Engineer: The target is a GntR family transcriptional regulator, and the site is a mostly helical surface with a strand and loops at its edges.

The target sequence is: MQLYIDNRSGAPIYDQIYSQIKDAILSGQVAEGAALPSIRALAKDLRISVITTKRAYDELENEGFIYTLPGKGCFVAERSTELLREENLRKIESHMQEIRRLANACRLTEQELDDMWRLQKEEAE

The starting minibinder is: STLEERKAAGKRRIRELIAQAKATSDPAEAEALLLEAFDILEWITENGDKDPEIWKELHKAVDEFLAQR

Predicted complex (target, then binder):
Amino acid sequence: MQLYIDNRSGAPIYDQIYSQIKDAILSGQVAEGAALPSIRALAKDLRISVITTKRAYDELENEGFIYTLPGKGCFVAERSTELLREENLRKIESHMQEIRRLANACRLTEQELDDMWRLQKEEAE
Amino acid sequence: STLEERKAAGKRRIRELIAQAKATSDPAEAEALLLEAFDILEWITENGDKDPEIWKELHKAVDEFLAQR
Repeated sequence: MQLYIDNRSGAPIYDQIYSQIKDAILSGQVAEGAALPSIRALAKDLRISVITTKRAYDELENEGFIYTLPGKGCFVAERSTELLREENLRKIESHMQEIRRLANACRLTEQELDDMWRLQKEEAE
Repeated sequence: STLEERKAAGKRRIRELIAQAKATSDPAEAEALLLEAFDILEWITENGDKDPEIWKELHKAVDEFLAQR
């Protein structure tokens, strides 16, 4: 799991960490039961304060995405992923609605939009 | 019970740590105080007391601390 901090973003650093870990869990990039880095190790790697990483981890734990075993570390929760995947699907639908809004504003044809989707798939490979 | 009394004392201690973090002008001291508060919150939660109000109080204090930096 690789995380990055975008200082140009308007989002607080802890929120960037929280969102990236949440998305990795929801997409299956990080498996249930997998260990996360310790808050001190992550803070060192990202060169940020420990309280920032703690803030992010505590929110993830409060929402049920991770749990802490004292003396052992933090782990991805073993909850059912079905509700978590449904949340990710709702995000996809929201982004699709915004894409349609922008496409309409630019008066894109269906073919132009299809071409944009096809190019995105080829670049992601 | 003794456990319930210790959890209540823990919540009072969290609030004291938040107040101390707001009072100090030393960012390193404020951070250490807030991290101690998180340790206490974890202990309370592990012992069966998920308290949304104290959780919100601590997170608000952390957000205010981070906004000043």

Analyst: The binder's second and third helices face the target, covering hydrophobic V50 and I51, a charged stretch around K54, R55 and D58, and an edge at P70. All structures and outcomes here are computed, not measured. Each step is compared with the baseline, the best design so far.

Engineer: Is it true that H to Y at position 59 would leave binding unaffected? This third-helix histidine hydrogen-bonds to target R55 and D58 and rests against both.

Analyst: No, predicted binding drops sharply. The variant has no reliable placement, so I can only infer that tyrosine's larger ring cannot reproduce those polar contacts.

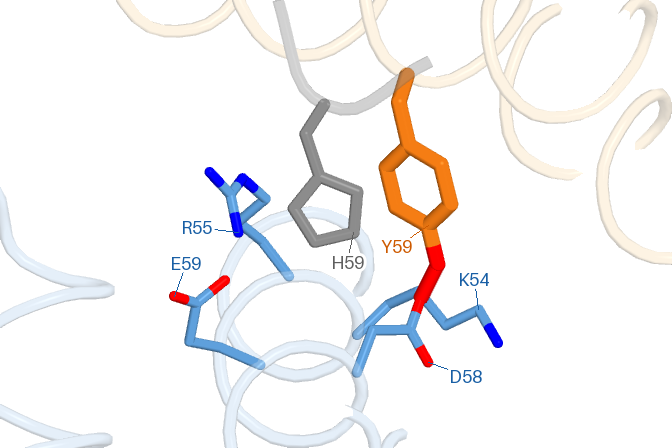
H to Y at position 59, with the old side chain gray, the new one orange, and target K54, R55, D58 and E59 blue. Only one of the repeated predictions is pictured each time, with dashes for its possible hydrogen bonds; the text counts only contacts that most of the models share.

Engineer: Would H to K at position 59, replacing the same histidine, strengthen the grip?

Analyst: No, the modelled grip weakens, and the pose is uncertain. Lysine could in principle pair with target D58, but positive charge alone appears insufficient.

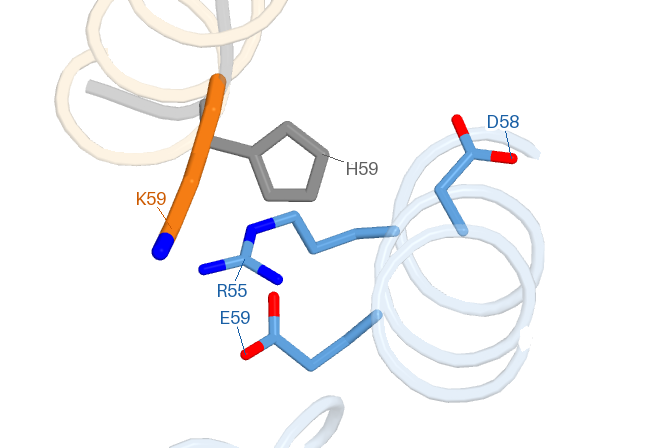
H to K at position 59, beside target R55, D58 and E59.

Engineer: In the second helix, binder E31 hydrogen-bonds to the backbone of target V50 and I51 and leans on I51. Does E to I at position 31 bind more tightly or more loosely?

Analyst: More loosely, by prediction, with no dependable pose. Isoleucine's side chain cannot accept hydrogen bonds, so it probably loses that backbone anchor.

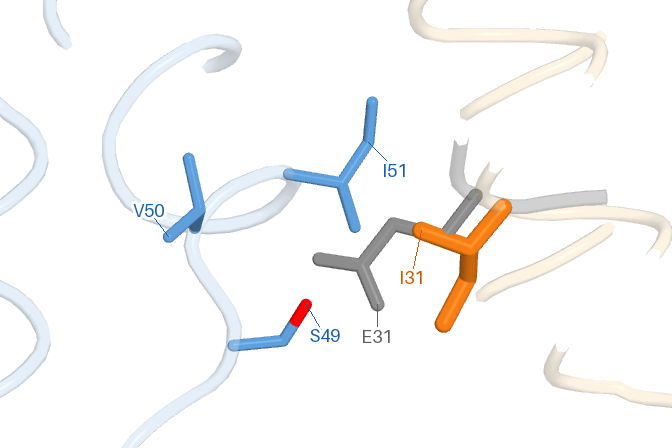
E to I at position 31, beside target S49, V50 and I51.

Engineer: Binder D63, in the third helix, forms a salt bridge with target R55. Is D to S at position 63 likely to gain or lose affinity?

Analyst: It is predicted to lose a great deal. No clear binding arrangement emerges, plausibly because neutral serine cannot replace the charge pair.

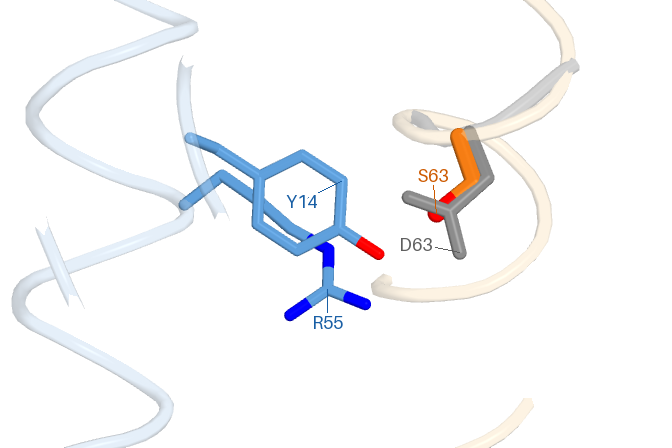
D to S at position 63, overlaid on the baseline pose beside target Y14 and R55.

Engineer: Does F to E at position 38 favor or disfavor binding? This second-helix ring lies against target I51, K54 and D58.

Analyst: It strongly disfavors predicted binding. The new contacts are uncertain, but glutamate probably sacrifices hydrophobic packing while bringing negative charge toward target D58.

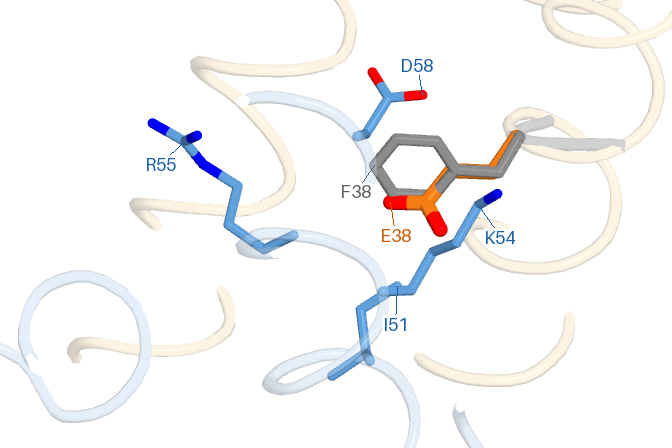
F to E at position 38, overlaid on the baseline pose beside target I51, K54, R55 and D58.

Engineer: Binder W55, in the third helix, hydrogen-bonds to target D58 and contacts target E59 and N62. What's the effect of W to R at position 55?

Analyst: Strongly positive for predicted binding, and this becomes the baseline. The arginine forms a salt bridge with target D58, and both touches and hydrogen-bonds to target N62. Its charge likely suits this acidic patch. Elsewhere, binder D63 meets target Y14, binder E42 approaches target E61, and binder H59 stops packing against target D58.

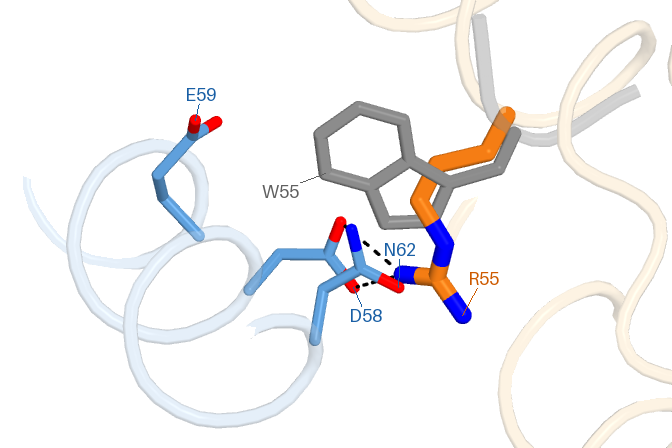
W to R at position 55, beside target D58, E59 and N62.

Engineer: Binder E42, in the second helix, pairs with target K54 but sits near the like charge of target E61. Would E to D at position 42 leave binding unaffected?

Analyst: No, predicted binding rises, and the mutation is kept. Aspartate retains the salt bridge, and its acidic neighbor is now target D58. The shorter side chain may fit better, though these contacts don't clearly explain the gain.

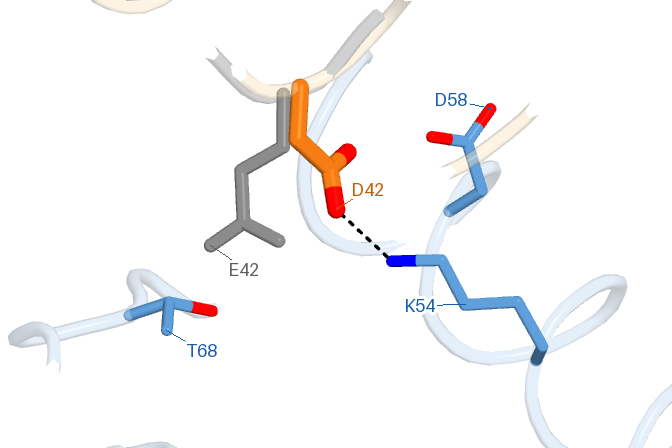
E to D at position 42, beside target K54, D58 and T68.

Engineer: Would D to W at position 63 strengthen the grip? The aspartate now touches target Y14 as well as pairing with target R55.

Analyst: No, the computed grip is much weaker. Tryptophan only grazes target Y14, and although binder L66 now reaches that tyrosine, the salt bridge is gone. As with serine, the missing charge is the likely cause.

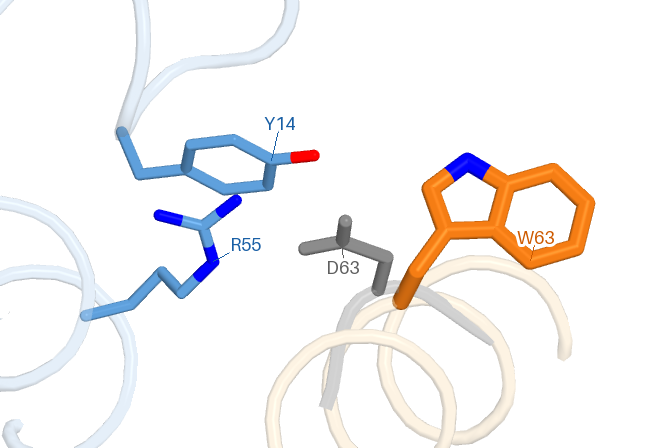
D to W at position 63, beside target Y14 and R55.

Engineer: Does H to R at position 59 bind more tightly or more loosely? The histidine currently hydrogen-bonds to target R55 and D58 and rests on the former.

Analyst: Neither; predicted binding is similar, so histidine stays. Arginine forms a salt bridge with target D58 and lies against target R55 and E59. Repulsion from that target arginine may cancel the benefit. It may offer polar contacts that lysine and tyrosine cannot, although those mutations belong to a different baseline.

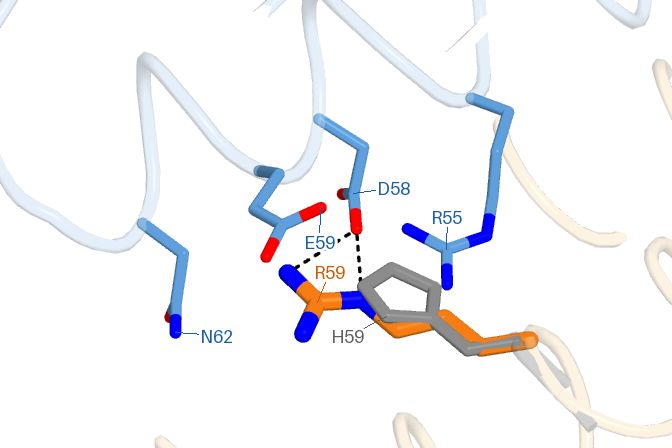
H to R at position 59, beside target R55, D58, E59 and N62.

Engineer: Binder L35, in the second helix, nestles against target V50, I51 and K54. Assess whether L to E at position 35 gains or loses affinity.

Analyst: It is expected to lose affinity. Glutamate only brushes target V50 and I51, and binder E31 loses its hydrogen bond to the V50 backbone. A charged group seems poorly suited to this hydrophobic patch.

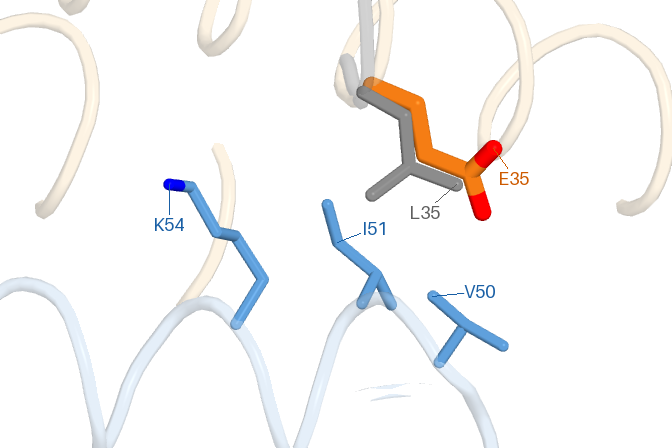
L to E at position 35, beside target V50, I51 and K54.

Engineer: Comment on whether R to A at position 55 favors binding. That binder arginine engages target D58 and N62.

Analyst: It heavily disfavors modelled binding. Alanine makes no lasting target contact, and binder H59 loses its hydrogen bond to target R55. A methyl group presumably lacks the reach and polarity needed here.

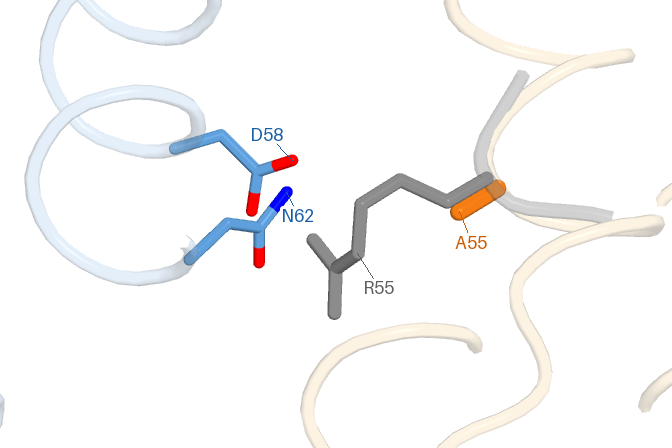
R to A at position 55, beside target D58 and N62.

Engineer: Binder E46, late in the second helix, only skims target P70 in this baseline. What's the effect of E to F at position 46?

Analyst: Positive for predicted binding, and it joins the baseline. The ring settles against target L69 and P70, probably burying nonpolar surface that glutamate leaves exposed. Binder D42 now touches target T68 and nears target E61, while binder L34 and D63 ease away from target I51 and Y14, respectively.

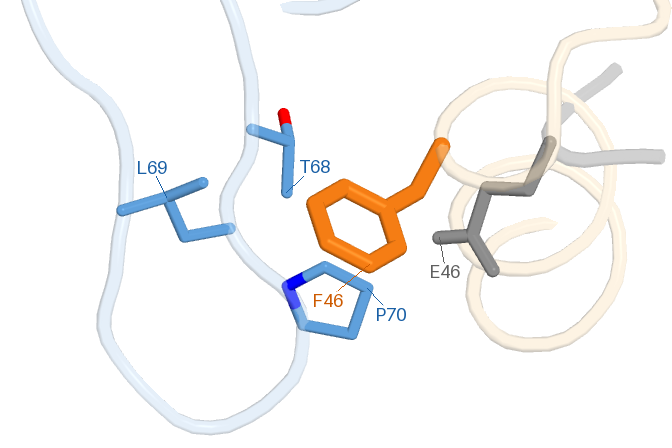
E to F at position 46, beside target T68, L69 and P70.

Engineer: Is it true that L to Y at position 34 would leave binding unaffected? This second-helix leucine hardly reaches target I51.

Analyst: Yes, predicted binding is essentially unaffected, so leucine stays. Tyrosine makes fuller contact with target I51, but binder F65 loses its own, suggesting an even trade.

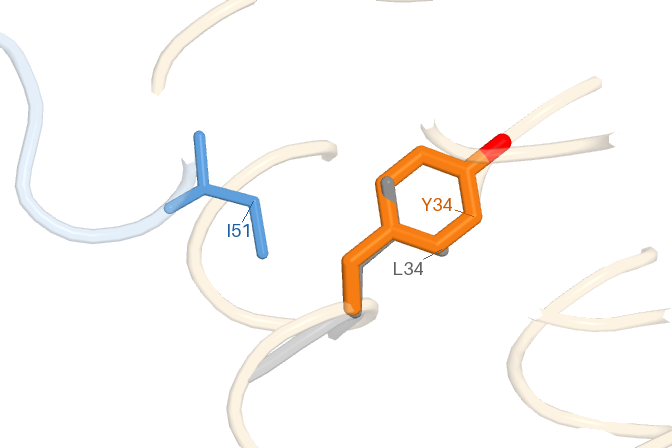
L to Y at position 34, beside target I51.

Engineer: Binder D42 pairs with target K54, touches target T68 and lies near target D58 and E61. Would D to R at position 42 strengthen the grip?

Analyst: No, it greatly weakens the predicted grip. Arginine still touches target T68, but likely repels target K54. Binder F46 also loses target L69 and P70, though binder L34 regains target I51.

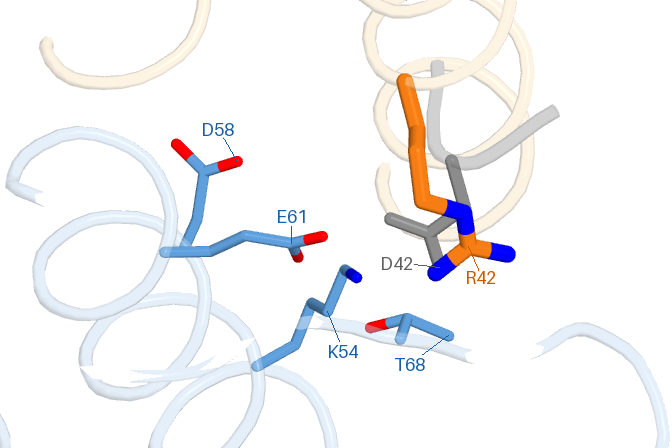
D to R at position 42, beside target K54, D58, E61 and T68.

Engineer: With D to L at position 42, replacing that same partner of target K54, is binding tighter or looser?

Analyst: Much looser, as modelled. Leucine contacts target T68 without a salt bridge, and binder F46 slips off target L69. Removing charge near the target's acids apparently cannot repay those losses.

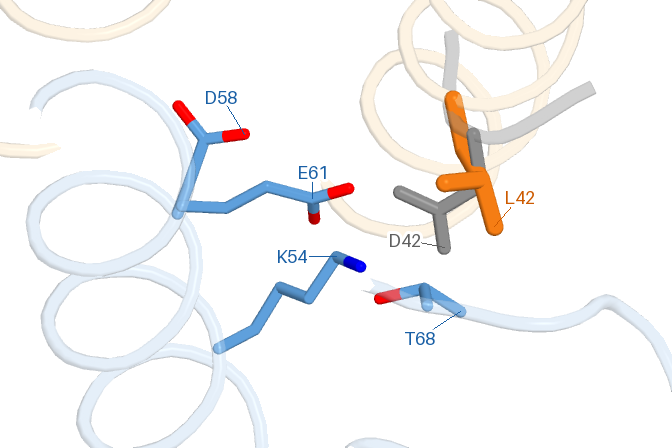
D to L at position 42, beside target K54, D58, E61 and T68.

Engineer: Is D to E at position 42, lengthening the acid that pairs with target K54, likely to gain or lose affinity?

Analyst: A large loss is predicted. Glutamate touches target T68 but misses K54, and binder F46 again loses target L69. Glutamate does form that bridge in an earlier baseline, so length may matter more once F46 is present.

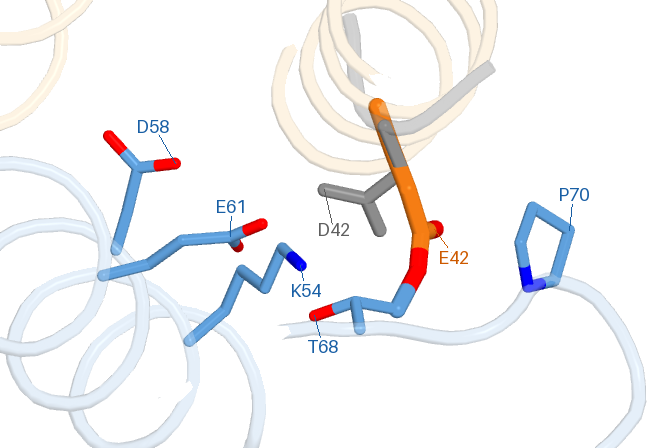
D to E at position 42, beside target K54, D58, E61, T68 and P70.

Engineer: Does D to H at position 42, again replacing the aspartate against target K54 and T68, favor or disfavor binding?

Analyst: It strongly disfavors computed binding. Histidine makes only glancing contact with target E61 and T68, and binder F46 loses target L69. Together, these variants suggest that aspartate holds the salt bridge while letting the nearby ring seat fully.

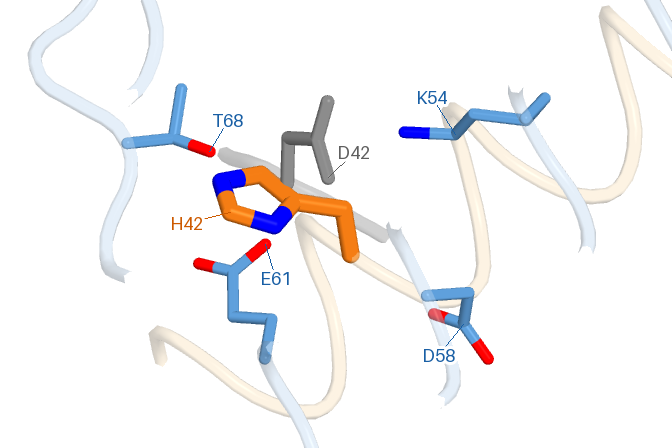
D to H at position 42, beside target K54, D58, E61 and T68.

Engineer: What's the effect of F to W at position 46, where phenylalanine covers target L69 and P70?

Analyst: Neutral for predicted binding, so phenylalanine stays. Tryptophan covers the same residues, and its extra bulk seems to add nothing.

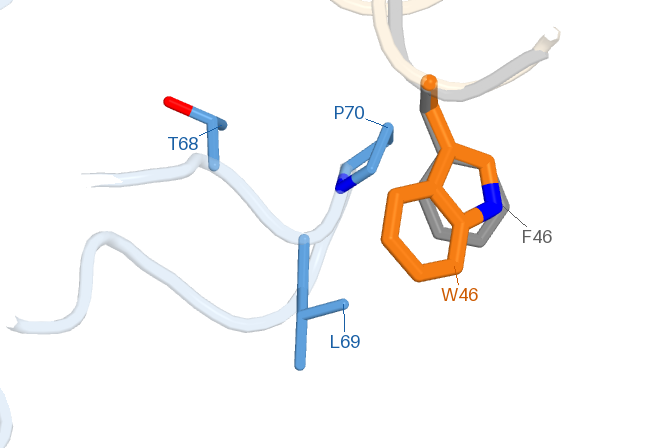
F to W at position 46, beside target T68, L69 and P70.

Engineer: Which design ranks best overall?

Analyst: The one combining W to R at position 55, E to D at position 42 and E to F at position 46. It is predicted to bind far better than the start, with a confidently modelled interface.

Its sequence is: STLEERKAAGKRRIRELIAQAKATSDPAEAEALLLEAFDILDWITFNGDKDPEIRKELHKAVDEFLAQR

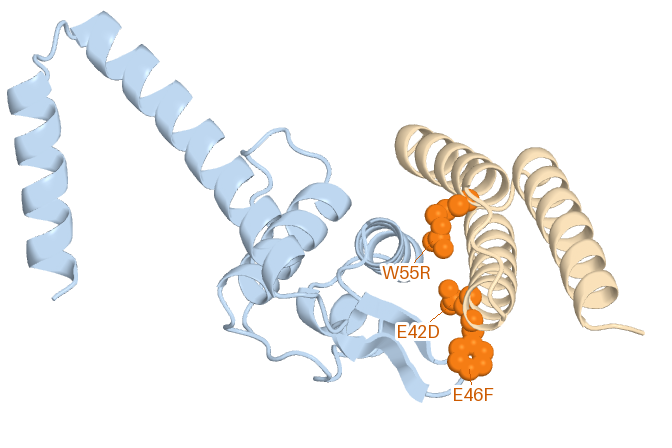
The whole final complex, with the target pale blue, the binder pale orange, and side chains that differ from the start as orange spheres.

Engineer: What does this target want from a binder?

Analyst: The predictions favor nonpolar cover around target V50 and I51, supplied by binder L35 and F38, with binder E31 accepting backbone hydrogen bonds. Binder V62 and F65 also touch target I51, though no step mutates them. Target L69 and P70 suit an aromatic ring at binder position 46, either phenylalanine or tryptophan.

Across the charged stretch, they favor well-placed partners: binder D42 for target K54, binder R55 for target D58, and binder D63 for target R55. At binder position 59, histidine or arginine can engage target D58.

They argue against glutamate at binder positions 35 and 38, isoleucine at 31, tyrosine or lysine at 59, alanine at 55, and removing the acid at 63. At position 42 they favor keeping aspartate, since even the same charge on a longer side chain lowers predicted binding.